# Mutating a nanobody against a DUF982 protein

The target is a DUF982 domain-containing protein from the Rhizobium/Agrobacterium group.

Target sequence: MHNVIDVEFKMLWTAPVYLATSSRDGCLIQGPEDAIHFLSRRWPCERSSSYTRATEKCVAAVSHKIPVEASRAAFVIACLDAHLMSGSRSS

Starting nanobody, numbered sequentially rather than by an antibody scheme: EVQLVESGGGLVQPGRSLTLSCAASGFTFSSYYMGWYRQAPGKQRELVAAILGSDIYYADSVKGRFTISRDNAKNSIYLQMNSLRPEDTALYYCAAADLYDINRLYWGQGTQVTVSS

All structures and binding changes here come from computation, and none is measured.

## Across the CDR loops

The first variant is Asp55Glu+Asn103Gly. In the binder's CDR2, Asp55 forms a salt bridge with target Arg53 and rests on Ala73, while Asn103 in CDR3 hydrogen-bonds to the target backbone at Tyr18 and Ala20. Against the starting nanobody, the pair likely ties on predicted binding.

Glu55 adds a salt bridge to target Lys57 and reaches Ala74 and Ile77, but Gly103 gives up the hydrogen bonds. A gain and a loss may be cancelling. The start remains the parent sequence, meaning the best design so far, on which each variant is built.

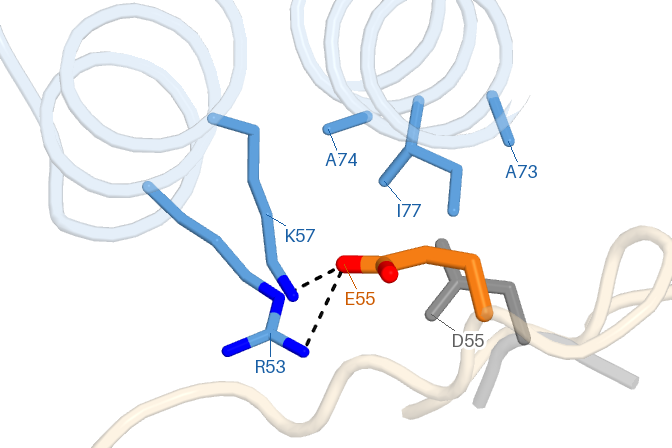
Asp55Glu beside target Arg53, Lys57, Ala73, Ala74 and Ile77, with the old side chain gray, the new one orange and target residues blue. Here and below, any dashes link polar atoms that lie close in one sampled model; the text follows the consensus of the predictions, so the two can differ.

Ile56Val shortens a CDR2 residue that only grazes target Arg53. With this mutation, the complex is predicted to form as readily as before. Valine grazes the same arginine, so the missing carbon probably contributes little. The parent keeps Ile56.

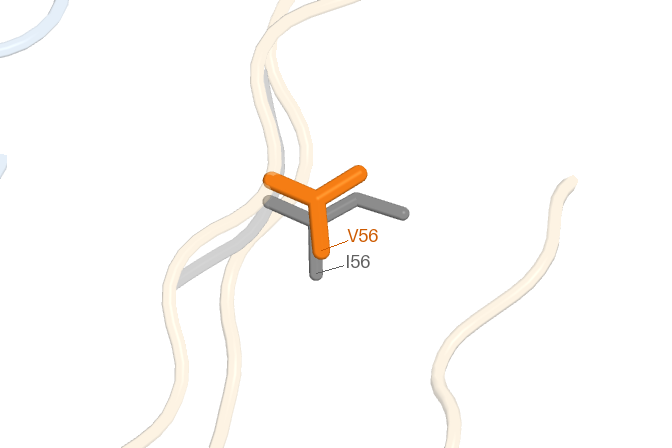
Ile56Val, with no target residue near enough to draw.

Ser30Ile changes a CDR1 residue that has no lasting contact with the target. After it, the binder is expected to match the parent sequence in affinity. Isoleucine finds no partner either, which presumably explains the tie, and it is not kept.

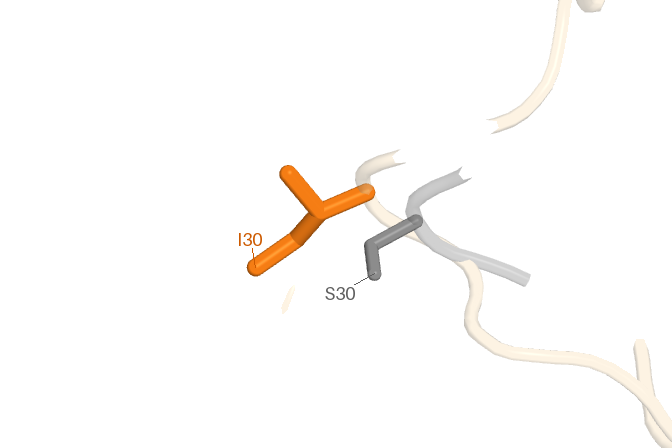
Ser30Ile, with no target residue within drawing distance.

Next is Tyr33Phe+Ile102Tyr. Binder Tyr33 in CDR1 lies against target Leu80, and binder Ile102 in CDR3 against target Val17, Val76 and Met85. With both mutations in, modelled binding rises, and this variant becomes the parent sequence.

Phe33 touches target Ile77 as well as Leu80, whereas Tyr102 only skims target Ser86. Removing a hydroxyl beside aliphatic side chains could make the ring easier to bury, but this variant alone cannot assign the credit.

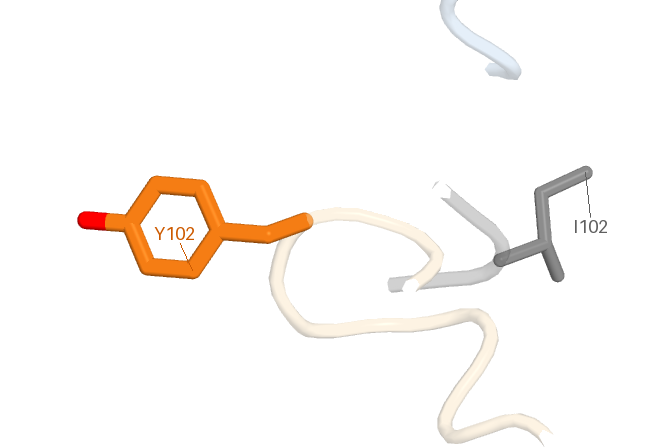
Ile102Tyr, with the old binder laid onto the new pose and no target residue close enough to draw.

## The polar side of CDR2

Asp55Ser replaces the binder carboxylate that pairs with target Arg53 and sits by Ala73. The predicted binding call is a loss. Serine only brushes target Ala70 and Ala73, and a new contact between binder Ala50 and target Ile77 does not compensate. The missing salt bridge is the likely cost, so Asp55 stays.

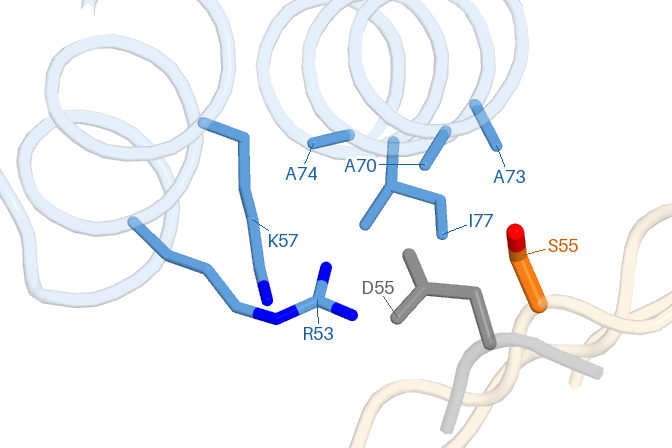
Asp55Ser among target Arg53, Lys57, Ala70, Ala73, Ala74 and Ile77.

Tyr58Arg alters a CDR2 residue in marginal contact with target Ser49. When you put it into the binder, predicted affinity falls. Arginine makes no consistent target contact, and so small a change at the interface does not explain the loss. The parent keeps Tyr58.

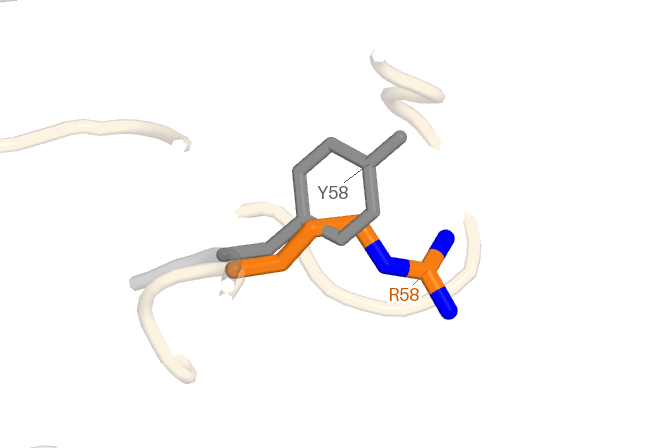
Tyr58Arg, with no target residue close enough to show.

## CDR3 around target Leu80 and Met85

Leu105Ile reshapes the CDR3 side chain that leans on target Leu80. Against the parent sequence, it likely ties on computed binding. Isoleucine keeps that contact, and binder Tyr102 picks up target Tyr18. Either branched hydrophobe seems to serve, and Leu105 stays.

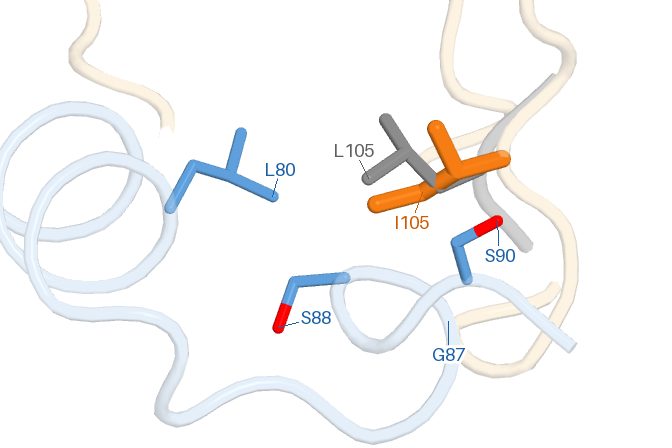
Leu105Ile beside target Leu80, Gly87, Ser88 and Ser90.

Leu105Ser puts a small polar residue in place of that same partner of target Leu80. If the binder takes this mutation, the complex is predicted to form far less readily. No reliable bound arrangement emerges, so there are no new contacts to read. Taken with the isoleucine result, this suggests that the position needs nonpolar bulk. Serine is dropped.

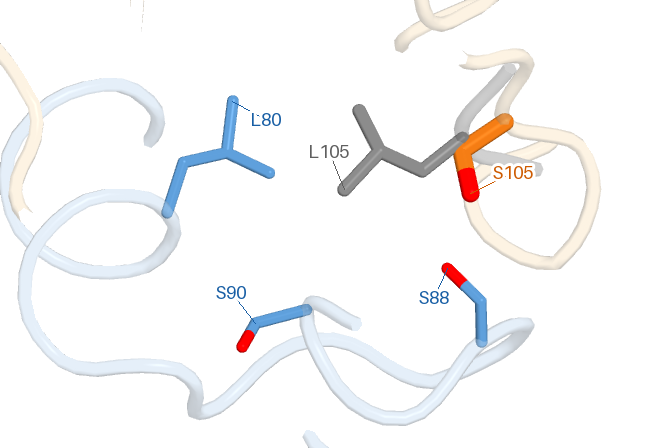
Leu105Ser laid onto the earlier design's pose, near target Leu80, Ser88 and Ser90.

Ile56Gln+Asn103Phe changes two lightly engaged binder residues. Ile56 grazes target Arg53, and in this parent Asn103 only brushes target Tyr18, Met85 and Ser86. After both mutations, the binder shows a predicted loss in affinity relative to the parent sequence.

Gln56 makes a backbone hydrogen bond to target Arg53, and Phe103 settles against target Tyr18. These look like additions, so the contacts do not account for the loss. Neither mutation can be blamed alone, and neither is kept.

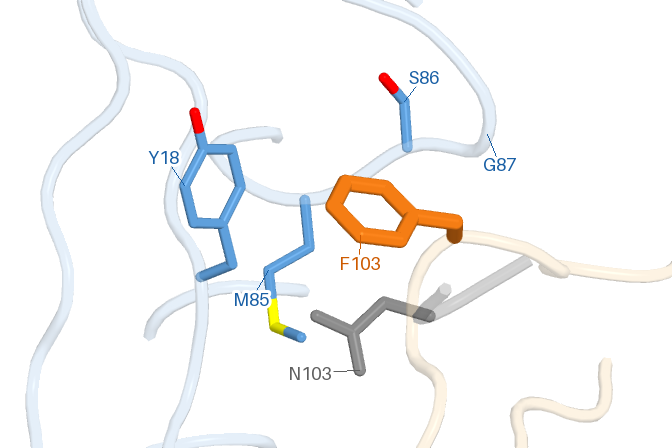
Asn103Phe with target Tyr18, Met85, Ser86 and Gly87.

Tyr102Pro replaces the CDR3 ring that skims target Ser86. Binding holds steady, per the model. Proline nestles against target Val76 and Met85, and binder Asn103 gains a main-chain hydrogen bond with target Gly87. In this background, position 102 apparently accepts quite different rings. The parent keeps tyrosine.

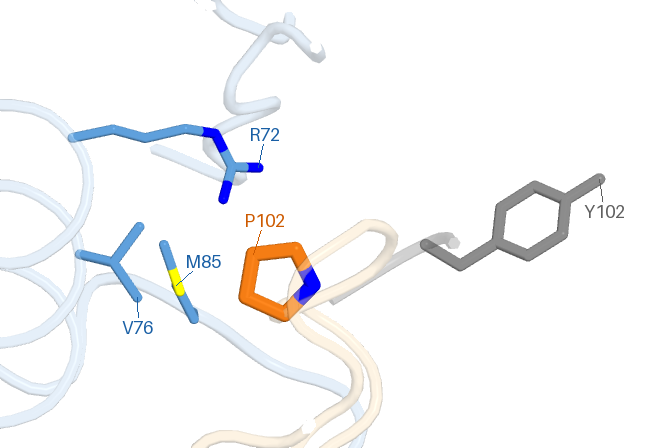
Tyr102Pro, with the old binder laid onto the new pose, near target Arg72, Val76 and Met85.

## CDR1 and CDR2 against the target helices

Phe33Tyr returns the hydroxyl to the binder ring that touches target Ile77 and Leu80. The computed binding call is a large loss, and the binder can no longer be placed with confidence.

This reversal isolates position 33: with Tyr102 present, phenylalanine is strongly favored and stays. Burying a hydroxyl against nonpolar side chains may be the problem. The penalty probably depends on context, since the starting nanobody does dock with Tyr33.

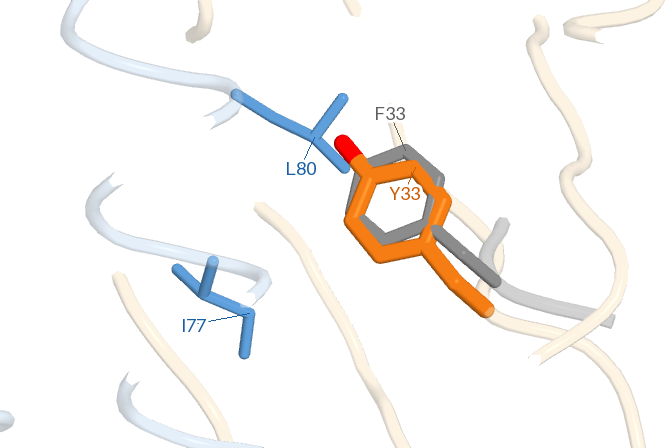
Phe33Tyr next to target Ile77 and Leu80.

Asp55Trp places a large aromatic where the binder's aspartate meets target Arg53 and Ala73. When you put it in, predicted affinity falls sharply, and no dependable complex emerges. Like serine, tryptophan cannot form the salt bridge, and its bulk may also crowd the site, which would fit the larger loss. It is discarded.

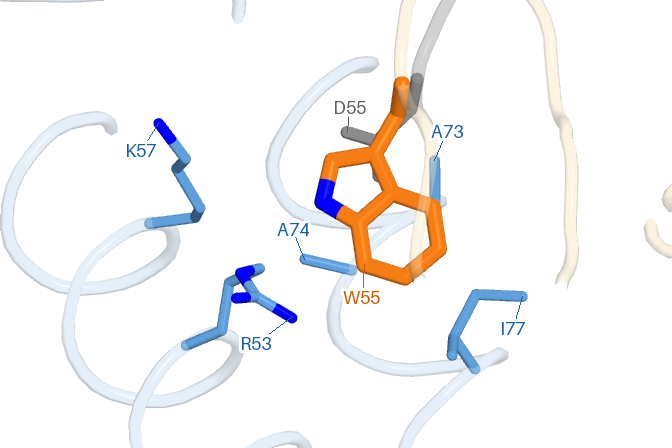
Asp55Trp with target Arg53, Lys57, Ala73, Ala74 and Ile77.

Leu52Tyr enlarges the CDR2 residue seated on target Ala73, Val76 and Ile77. Against the parent sequence, it likely loses on modelled binding.

Tyr52 retains only Ala73. Binder Tyr100 gains a hydrogen bond to target Glu69, but framework Arg45 loses its backbone hydrogen bond to target His83. The long, flat ring probably fits this hydrophobic patch less well and shifts the binder. Leu52 stays.

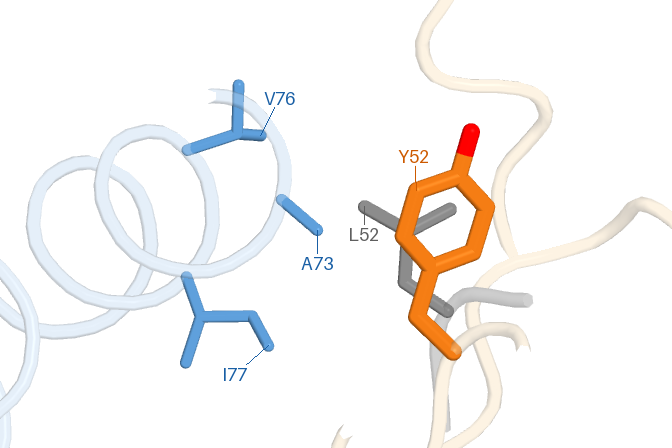
Leu52Tyr facing target Ala73, Val76 and Ile77.

## Near the target's charged residues

Leu99Tyr changes a CDR3 residue that engages target Arg72 through a backbone hydrogen bond. With this mutation, the complex is predicted to form more readily, and Tyr99 joins the parent sequence.

Tyrosine keeps the backbone bond, lies against Arg72 and hydrogen-bonds to target Glu69. It plausibly suits this site because the ring offers arginine a flat surface while the hydroxyl reaches the carboxylate. Elsewhere, binder Asp60 takes over from Tyr57 in bonding to target Ser49, and binder Phe33 loses contact with target Ile77.

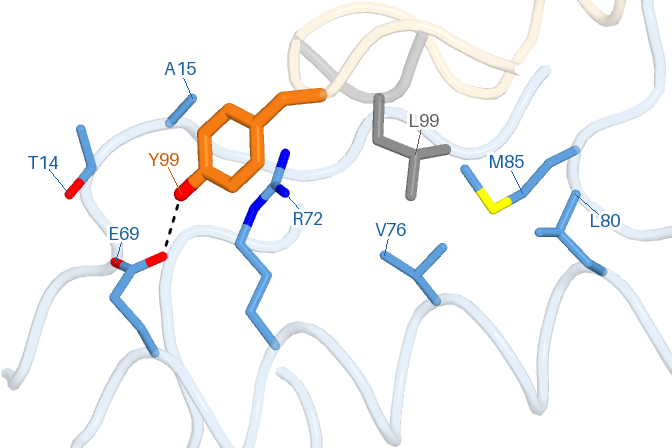
Leu99Tyr among target residues including Thr14, Ala15, Glu69 and Arg72.

Asp55Glu now comes on its own. In the current parent, binder Asp55 forms salt bridges with target Arg53 and Lys57. After the mutation, the binder shows a predicted gain in affinity over the parent sequence, and Glu55 is carried forward.

Glutamate keeps the salt bridges and fits against target Arg53, Ala73, Ala74 and Ile77, although binder Tyr57 loses touch with Arg53. The extra methylene seems to add packing without giving up charge pairing. The earlier tie might mean that Asn103Gly masks this benefit, but the parent has also changed since then.

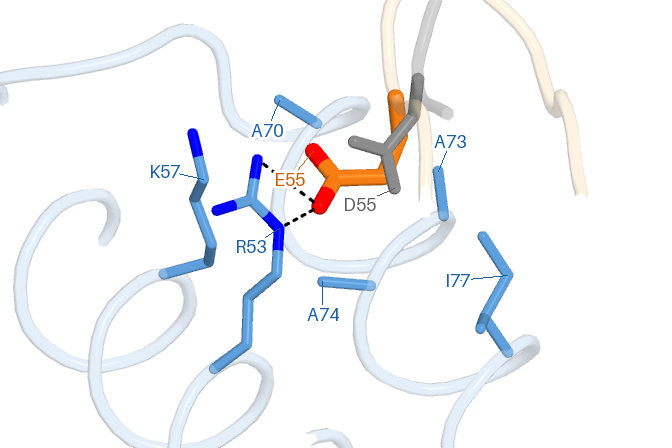
Asp55Glu with target Arg53, Lys57, Ala70, Ala73, Ala74 and Ile77.

Ile56Leu moves a branch in the binder side chain that grazes target Arg53. Modelled binding holds steady. Leucine is just as peripheral, and framework Arg45 gains a contact with target Ser90. As with valine, the exact aliphatic shape seems unimportant here, and Ile56 remains.

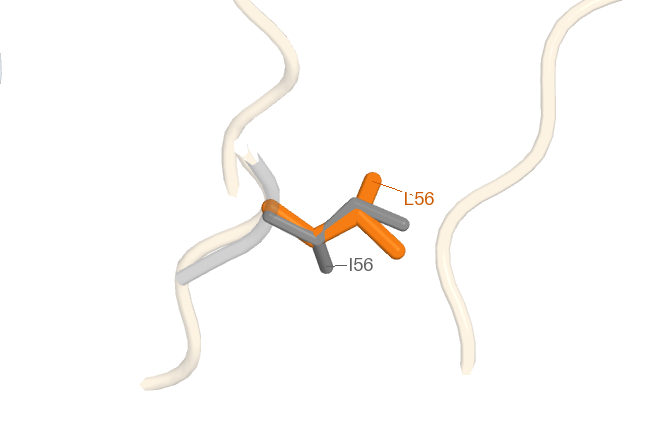
Ile56Leu, with no target residue near enough to appear.

## The tyrosines of CDR2 and CDR3

Tyr57Lys+Tyr102Asn removes two binder rings. In this parent, Tyr57 rests on target Ser50 and Ile77 and hydrogen-bonds to Asp81. Tyr102 now hydrogen-bonds to target Arg72 and lies against Arg72, Val76 and Met85. The predicted binding call is a large loss.

Lys57 still touches target Ser50 and Ile77, but bonds to Ser49 instead of Asp81. Asn102 touches target Val17 and Met85, leaving Arg72 and Val76. Binder Glu55 loses packing on target Arg53 and Ile77, and framework Gln44 leaves target His83. New contacts from binder Leu52 to target Ile77 and binder Asn103 to target Tyr18 do not make up the difference. Lost aromatic cover over nonpolar surface is a reasonable explanation, though the share of each mutation is unknown. Both are dropped.

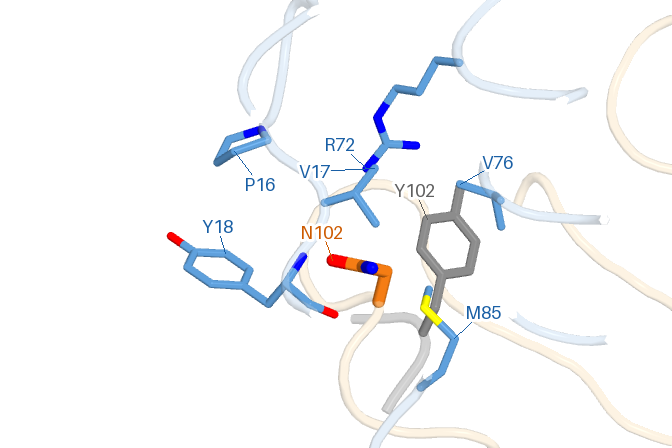
Tyr102Asn near target Pro16, Val17, Tyr18, Arg72, Val76 and Met85.

Tyr99Trp enlarges the CDR3 ring that lies against target Ala15 and Arg72, at a residue that hydrogen-bonds to Glu69 and makes a backbone bond to Arg72. When you put tryptophan here, computed affinity falls steeply.

Trp99 keeps only the packing against Arg72. Framework Gln44 and Arg45 lose their contacts with target His83, although binder Phe33 regains target Ile77. Being aromatic is apparently not enough, and tyrosine's size and hydroxyl position probably both matter. Tyr99 stays.

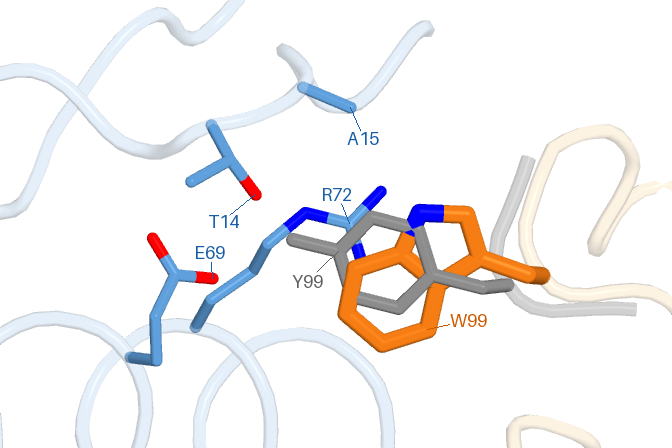
Tyr99Trp beside target Thr14, Ala15, Glu69 and Arg72.

Tyr57Phe removes the binder hydroxyl that bonds to target Asp81, leaving the ring that rests on target Ser50 and Ile77. Against the parent sequence, it likely ties on predicted binding. Phenylalanine contacts Ser50, Ile77 and Asp81 without the hydrogen bond, which suggests that the ring does most of the work. The parent is unchanged.

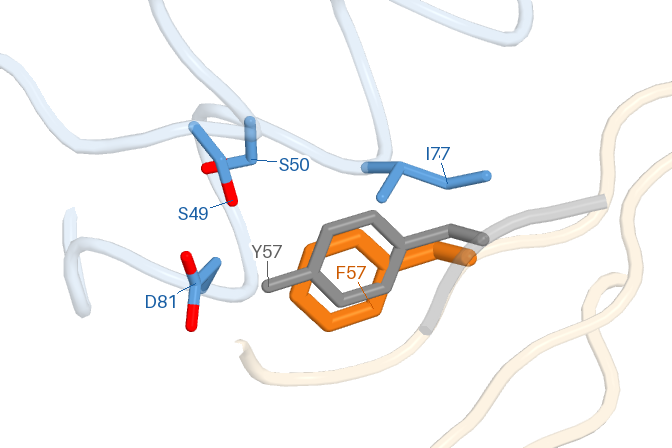
Tyr57Phe with target Ser49, Ser50, Ile77 and Asp81.

## The whole interface

The best design overall is Tyr33Phe+Asp55Glu+Leu99Tyr+Ile102Tyr. Its predicted binding is far better than that of the starting nanobody, and its interface is modelled with confidence.

Final sequence: EVQLVESGGGLVQPGRSLTLSCAASGFTFSSYFMGWYRQAPGKQRELVAAILGSEIYYADSVKGRFTISRDNAKNSIYLQMNSLRPEDTALYYCAAADYYDYNRLYWGQGTQVTVSS

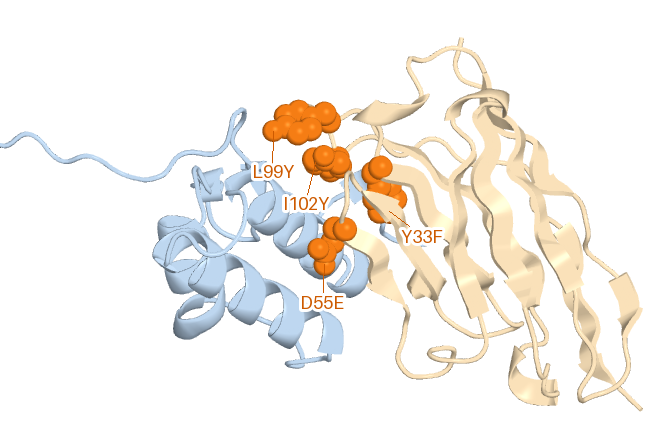
The final complex, with the target pale blue, the binder pale orange and the side chains that differ from the start as orange spheres.

The predictions favor a binder that covers the target's nonpolar helical face, from Ala73 through Val76 and Ile77 to Leu80, with well-fitting hydrophobic side chains. On this nanobody, that means phenylalanine at 33, leucine at 52, tyrosine or phenylalanine at 57, and leucine or isoleucine at 105.

Around that face, they favor specific polar partners. Binder position 55 wants an acid for target Arg53 and Lys57, with glutamate preferred in the later background. Position 99 does best with tyrosine, which engages target Glu69 and Arg72 together. Position 102 is less settled, since proline matches tyrosine in an earlier parent, and the aliphatic mutations at 30 and 56 make no clear difference.

The predictions argue against serine or tryptophan at binder position 55, serine at 105, a hydroxyl at 33 alongside Tyr102, and replacing the rings at 57 and 102 together with polar side chains. Arg58 and the Gln56+Phe103 pair are also disfavored, for unclear reasons. Extra bulk deserves caution too: Tyr52 and Trp99 each lower predicted binding, losing local contacts along with the framework's hydrogen bond to target His83.